Fitting an antibody to the helix face and N-terminus of SpoVS

This site on SpoVS, stage V sporulation protein from Bacillota, poses a problem of mixed chemistry. One helix presents small aliphatic side chains and a threonine, then charged residues interleaved with tyrosines, while the N-terminus and a short strand run alongside it. A binder has to cover the nonpolar surface without leaving the polar groups buried and unpaired.

The target sequence is: MSIQVLKVSGNSNINAVADTINKYVDEYGIVHIDAIGVKATYMTVKALIQAVEYLVSKGYRFNLRPYYVKVNTAGNDIQPISKTAIRWTLIAKGK

The starting antibody Fv is: VH: QVQLVQSGAEVKKPGASVKVSCKASGYTFTDYPIHWVRQAPGQGLEWMGYIKPNDGNTKYNEKFKGKATMTSDTSASTAYMELSSLRSDDTAVYYCARAAKGSMAFAYWGQGTTVTVSS VL: DIVMTQSPSTLSASVGDRVTITCKASQSVLFLVAWYQQKPGKAPKLLISDASNLASGVPSRFSGSGSGTEFTLTISSLQPDDFATYFCQQYHSSTDTFGQGTKLEIK

Here is the predicted structure of the unmutated complex.
């Protein structure tokens, strides 16, 4: 089981983020969602509500857990900037 | 040192089937789906679907439902794609691919398997 | 399906030029776009993931940008090894789709 990370920005569309969360869950059964700052966190919470409502409607069992992590904002480790993000881990099992 | 090594080129007649293999090494095979991508001669890339080796679940591009069947053998760390009822327009290079860690972009590709369908 | 439209289809350029290839999605794909380089007879090679993240081992003259529906791949100073075909890919929707490709030729 590989854990993929979805990074959400304050400029993200809520419906699109929710659809991406569901794609990650469908493909991997687990996803991390990371947000840095107020706008990204707001968007992530709204998107997670939509994604979870979808999972409930399909009868999935799931666990959703937020916590703090340190992340590199450069995305390739060549010149990383370490920042504190809020991470949600969403785990879902079908049926 | 992730590697995906595909089976060799195939020449088939219309109506036949072909099974292409993709042997994975350098990582835990069940941790990642194996994707299949088609490229017809002189054309672009088309995503065909994936198989999840951990549970055998598949996802197909609607265009290839009924044409492609994706399976895997966890003990051999190998994914397979079978194409049925071959037609001349199935002539293409078929790639297997695996996503990067932390992204859904395809960081690792097999060398490609050329399937030629001719009368 | 989300359509990824690349422009231009063919680009002629000289060594040392700055080149830009664009990719337009028919609807928002967030930042979930990759760029690939492909040379004749070879598998595609990942250059950029998630719109802007440089893949391991890819020269820093390559860069990517964009979000939503418009994305660019930039080569800041073209080298002889860079003449190839370039593809974008979206992986936001349940069906991944690729752009039609941009062939970068030597002038």

Every structure and binding outcome here is computed, not measured. Numbering runs sequentially along each chain rather than following an antibody scheme. Each trial is compared with the template, meaning the best design so far.

At the start, the heavy chain covers the target's N-terminus and the end of the helix, with heavy-chain M104 lying against target K23, Y24, E27 and Y28. The light chain covers target L6 and K7 on the strand and A16, V17 and T20 on the helix, and light-chain D96 forms a salt bridge with target K23.

Trial 1 is light-chain H92A, and the predicted outcome is a large gain of affinity. In CDR-L3, the histidine rests against target A16 and T20 and hydrogen-bonds to T20. Alanine bonds to T20 through its backbone instead, and light-chain L30 picks up target S12. Removing the ring probably lets the loop settle more comfortably against the helix. This variant becomes the template.

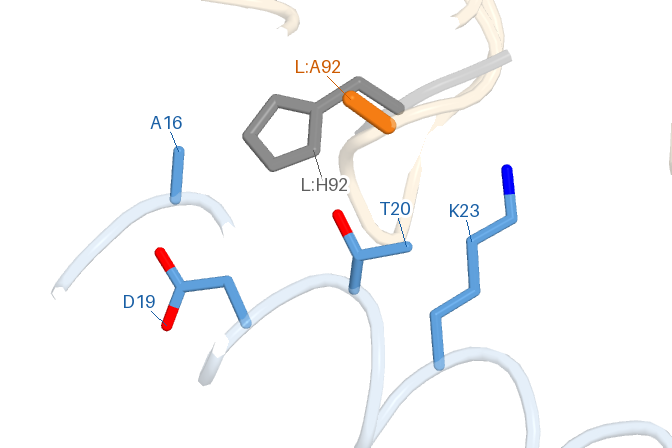
Light-chain H92A beside target A16, D19, T20 and K23, with the old side chain gray, the new one orange and target residues blue. Throughout, dashed lines are the polar contacts of just the one model drawn; the text counts only contacts that most of the models share.

Trial 2 combines heavy-chain Y32S with light-chain L32R, and all told the variant is predicted to bind far more weakly. The CDR-H1 tyrosine packs against and hydrogen-bonds to target S2, whereas serine only grazes target Y28. The CDR-L1 arginine keeps leucine's contacts with target L6 and T20 and adds a hydrogen bond to Y24. The cost could come from losing the ring, from putting a charge in a partly nonpolar spot, or both.

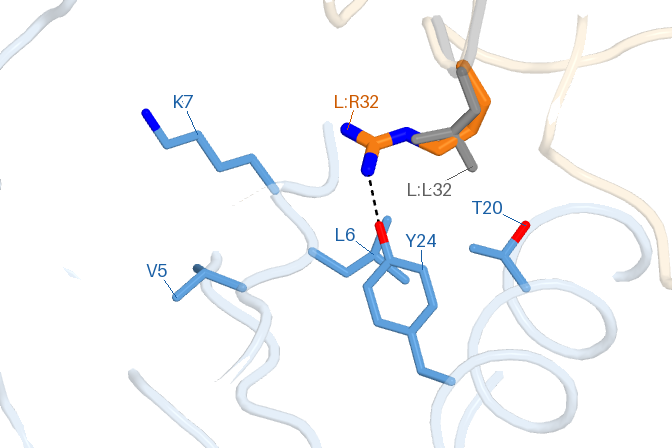
Light-chain L32R with target L6, T20 and Y24.

In trial 3, heavy-chain P33Y greatly weakens predicted binding. The CDR-H1 proline sits against target E27 and Y28, and with tyrosine the complex cannot be modelled reliably. Proline is compact and restrains the backbone, so either property may matter.

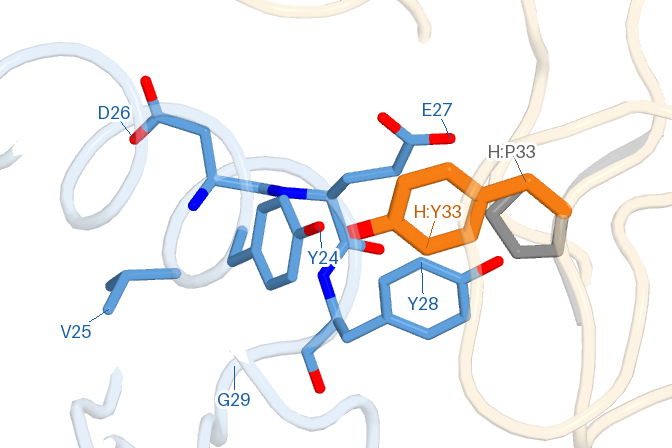
Heavy-chain P33Y laid onto the template's pose, near target E27 and Y28.

Trial 4 pairs heavy-chain P33H and M104L, and the predicted interaction suffers badly. Both original residues touch target E27 and Y28, and the variant has no trustworthy pose to compare. Trial 3 makes the proline replacement the likelier cause, although this pair cannot separate the two.

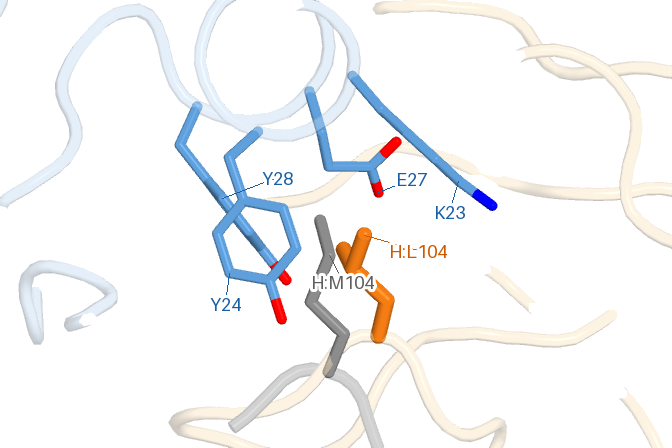
Heavy-chain M104L with target K23, Y24, E27 and Y28.

For trial 5, heavy-chain K52R, the prediction is essentially no change in affinity. Either basic side chain in CDR-H2 bonds to the backbone of target D26 and lies against E27, as suits a conservative swap. Heavy-chain Y50 gains a bond to that same backbone, while light-chain L32 loses touch with target L6. The template keeps its lysine.

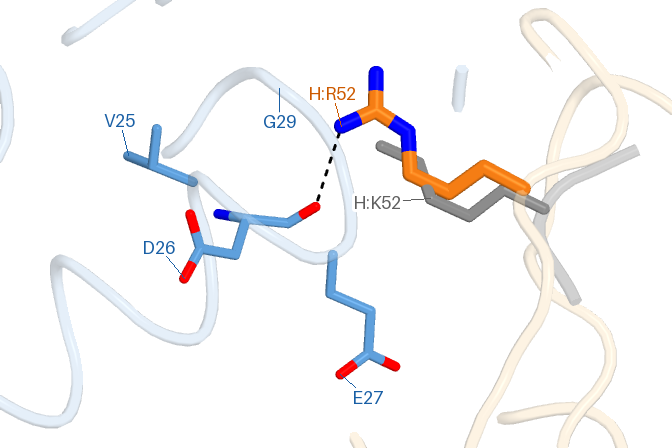
Heavy-chain K52R beside target D26 and E27.

Trial 6 carries heavy-chain Y32T and light-chain A92T, and overall it is expected to bind about as well as the template. The heavy-chain threonine trades target S2 for Y28, and the light-chain threonine preserves the backbone bond to target T20. Light-chain L32 loses its contact with target L6, and light-chain Y91 its bond to target K23. Both threonines appear tolerable, unless their effects cancel, and neither is carried forward.

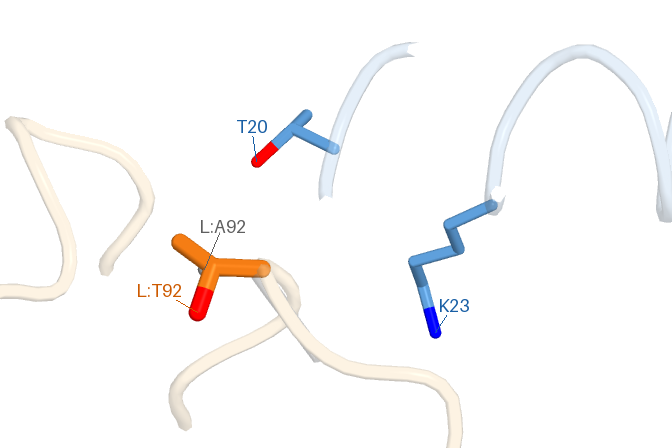
Light-chain A92T with target T20 and K23.

In trial 7, heavy-chain M104F with light-chain L30Y sharply weakens predicted binding. Methionine fits among target K23, Y24, E27 and Y28, and leucine against target S12, A16 and V17. No dependable pose emerges with the aromatics, so it is only an inference that at least one site cannot accommodate a rigid ring.

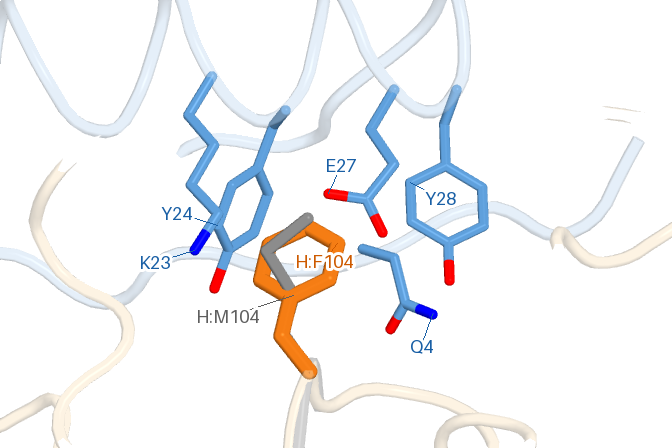
Heavy-chain M104F laid onto the template's pose, among target Q4, K23, Y24, E27 and Y28.

Trial 8 pairs heavy-chain M104L with light-chain F31Y, and the predicted interaction benefits. In CDR-H3, leucine keeps target K23, Y24 and Y28 and exchanges E27 for Q4. In CDR-L1, phenylalanine touches target K7, while tyrosine also reaches L6 and hydrogen-bonds to the K7 backbone. Heavy-chain H35 loses a bond to target E27, and light-chain L32 loses target L6. A hydroxyl that satisfies exposed strand backbone is a plausible advantage, but the leucine may contribute too. Both mutations enter the template.

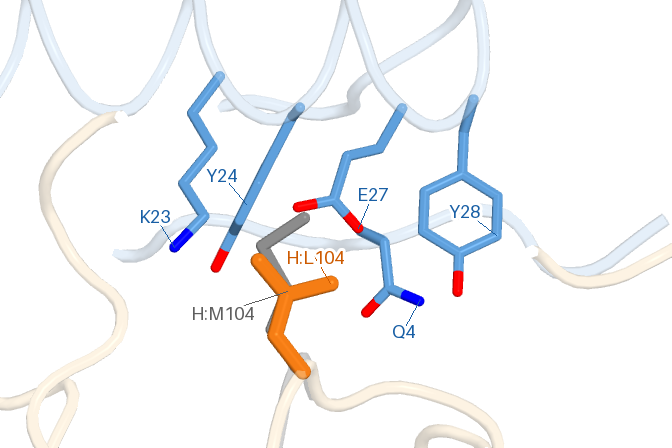
Heavy-chain M104L among target Q4, K23, Y24, E27 and Y28.

Trial 9 is heavy-chain Y50F plus light-chain Y91D, and the predicted outcome is a loss of affinity. Phenylalanine still lies against target E27, and aspartate retains the backbone bond to target K23. However, light-chain D96 now sits close to the like charge of target E27, and heavy-chain L104 loses target Y28. Adding a carboxylate to this acidic neighborhood may be unfavorable, though the missing heavy-chain hydroxyl could also matter.

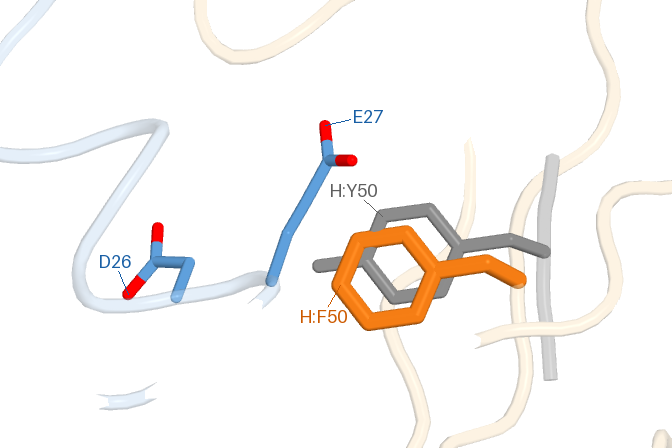
Heavy-chain Y50F beside target D26 and E27.

Trial 10 introduces heavy-chain G102S and light-chain S93N, and all told the variant is predicted to bind more strongly. The new serine only brushes target Q4, much as glycine brushes S2 and Q4, and asparagine keeps the backbone bond to target K23. Nearby, the backbone of heavy-chain K101 gains a bond to target Q4, and light-chain A92 gains a backbone-to-backbone bond with target T20, while light-chain Y91 loses its bond to target K23. This suggests an adjustment of loop shape that cannot be assigned to either mutation alone. Both join the template.

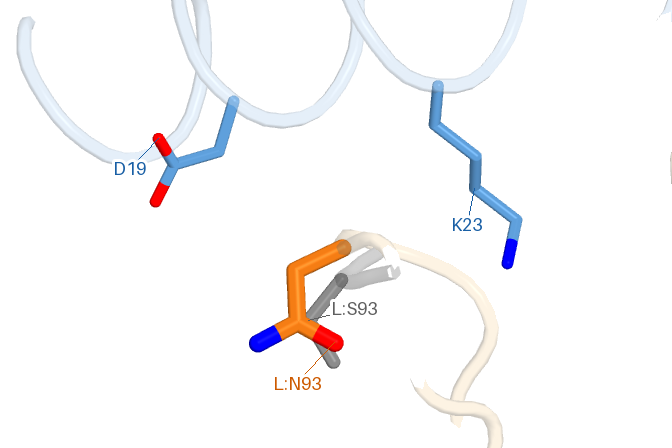
Light-chain S93N with target D19 and K23.

In trial 11, light-chain A92L and N93S greatly weaken predicted binding. The template uses the backbone at these positions to hold target T20 and K23, and the variant cannot be placed with confidence. Serine is compatible with the earlier templates, so suspicion falls mainly on leucine crowding the approach to the helix.

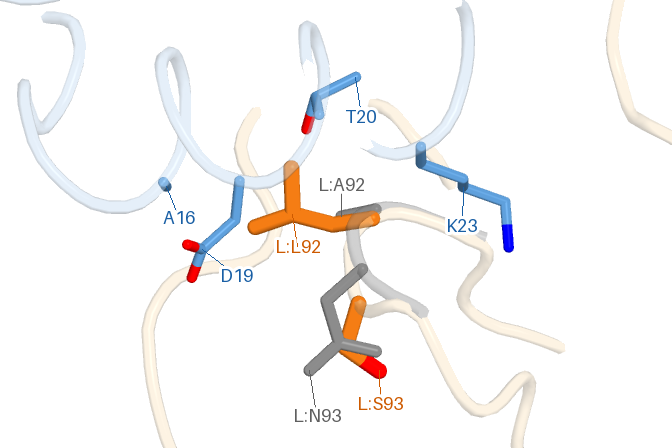
Light-chain A92L and N93S laid onto the template's pose, near target A16, D19, T20 and K23.

Trial 12 combines light-chain L30N and A92H, and the modelled interaction suffers severely, leaving no reliable pose. Asparagine puts a polar amide where leucine covers target S12, A16 and V17, and histidine restores the bulk beside target T20. Trial 1 already argues against the histidine, so the asparagine's share is uncertain.

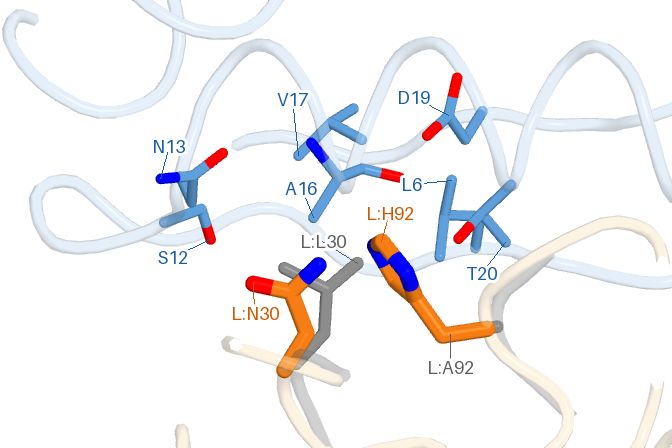
Light-chain L30N and A92H laid onto the template's pose, near target S12, A16, V17 and T20.

For trial 13, heavy-chain P33G and D55N, the prediction is a loss of affinity. Glycine gives up proline's packing against target E27 and Y28, and heavy-chain Y32 also loses Y28. New bonds from heavy-chain K52 to the target E27 backbone and from light-chain Y91 to target K23 do not compensate. Heavy-chain position 55 makes no lasting contact in either form, which points toward the lost proline.

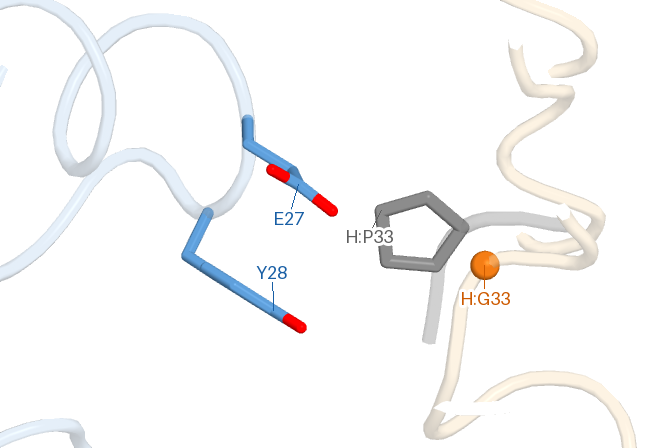
Heavy-chain P33G beside target E27 and Y28.

Trial 14 joins heavy-chain P33Y with light-chain N93S, and the variant is expected to bind much more weakly. Here the tyrosine can be modelled, touching target M1 and Y28 and bonding to the E27 backbone. Serine keeps the backbone bond to target K23, and light-chain Y91 regains its own. Meanwhile heavy-chain K52 shifts its bond from target D26 to E27, heavy-chain Y32 loses target Y28, and heavy-chain K101 loses target Q4. The ring seems to make its contacts at its neighbors' expense.

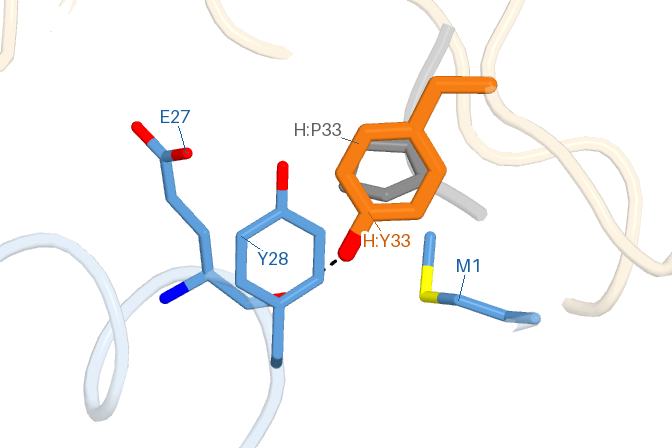
Heavy-chain P33Y with target M1, E27 and Y28.

In trial 15, light-chain L32Y and A92I weaken predicted binding by a wide margin. Both template residues meet target T20, leucine by packing and alanine through its backbone. Enlarging both probably overfills that space, but the variant's pose is too uncertain to confirm it.

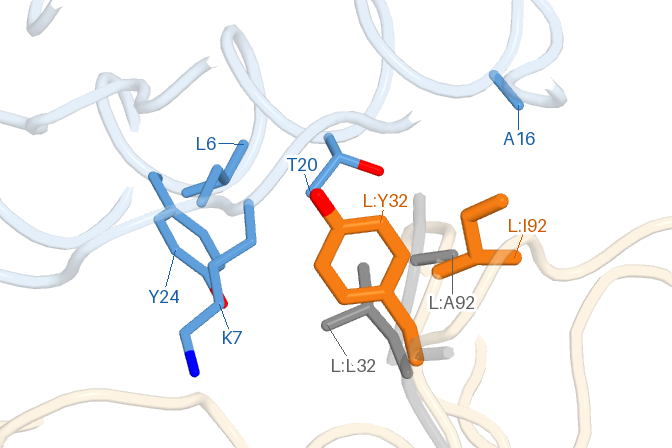
Light-chain L32Y and A92I laid onto the template's pose, near target L6, A16, T20 and Y24.

Trial 16 makes light-chain L30V and L32S, and the predicted interaction suffers. Valine retains target A16 and V17 but no longer reaches S12, and serine hardly meets target T20. Heavy-chain L104 also loses target Q4. The shorter side chains appear to leave the helix less well covered.

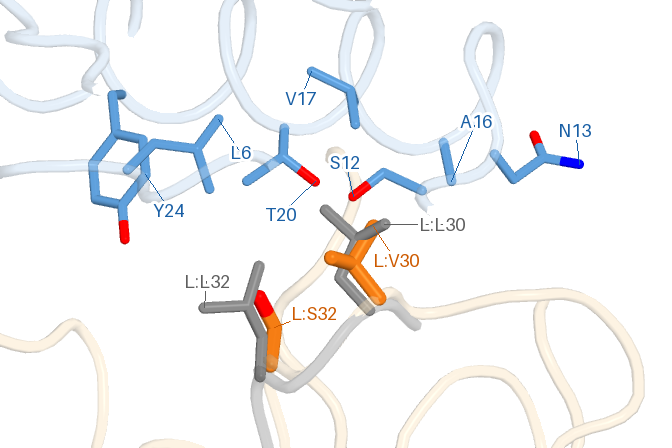
Light-chain L30V and L32S with target S12, A16, V17 and T20.

The best design overall is the template from trial 10, which carries heavy-chain G102S and M104L and light-chain F31Y, H92A and S93N. Its interface is modelled with confidence, and its predicted binding is far stronger than that of the start.

Its sequence is: VH: QVQLVQSGAEVKKPGASVKVSCKASGYTFTDYPIHWVRQAPGQGLEWMGYIKPNDGNTKYNEKFKGKATMTSDTSASTAYMELSSLRSDDTAVYYCARAAKSSLAFAYWGQGTTVTVSS VL: DIVMTQSPSTLSASVGDRVTITCKASQSVLYLVAWYQQKPGKAPKLLISDASNLASGVPSRFSGSGSGTEFTLTISSLQPDDFATYFCQQYANSTDTFGQGTKLEIK

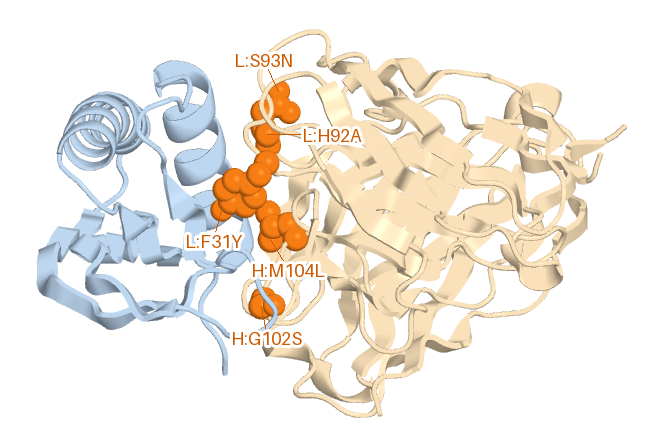
The whole final complex, with the target pale blue, the binder pale orange and side chains that differ from the start as orange spheres.

Against the target's A16, V17 and T20 patch, the predictions favor leucines at light-chain 30 and 32 and a small residue at light-chain 92, preferably alanine, whose backbone can reach T20. Target K23 is held by light-chain D96 and the backbone of light-chain N93, an asparagine favored together with heavy-chain S102. At the end of the helix, the predictions favor proline at heavy-chain 33, a basic residue at heavy-chain 52 and a medium-sized aliphatic side chain at heavy-chain 104. Leucine there does best alongside light-chain Y31, which bonds to the target strand, while the CDR-H3 backbone holds target Q4.

They disfavor replacing heavy-chain P33, adding bulk around target T20 and shortening the two light-chain leucines together. Aromatics at heavy-chain 104 or light-chain 30, arginine at light-chain 32 and aspartate at light-chain 91 also look risky, though each appears only alongside another mutation. In these models, the target prefers snug, moderately sized side chains that let the antibody's backbone come close enough to hydrogen-bond.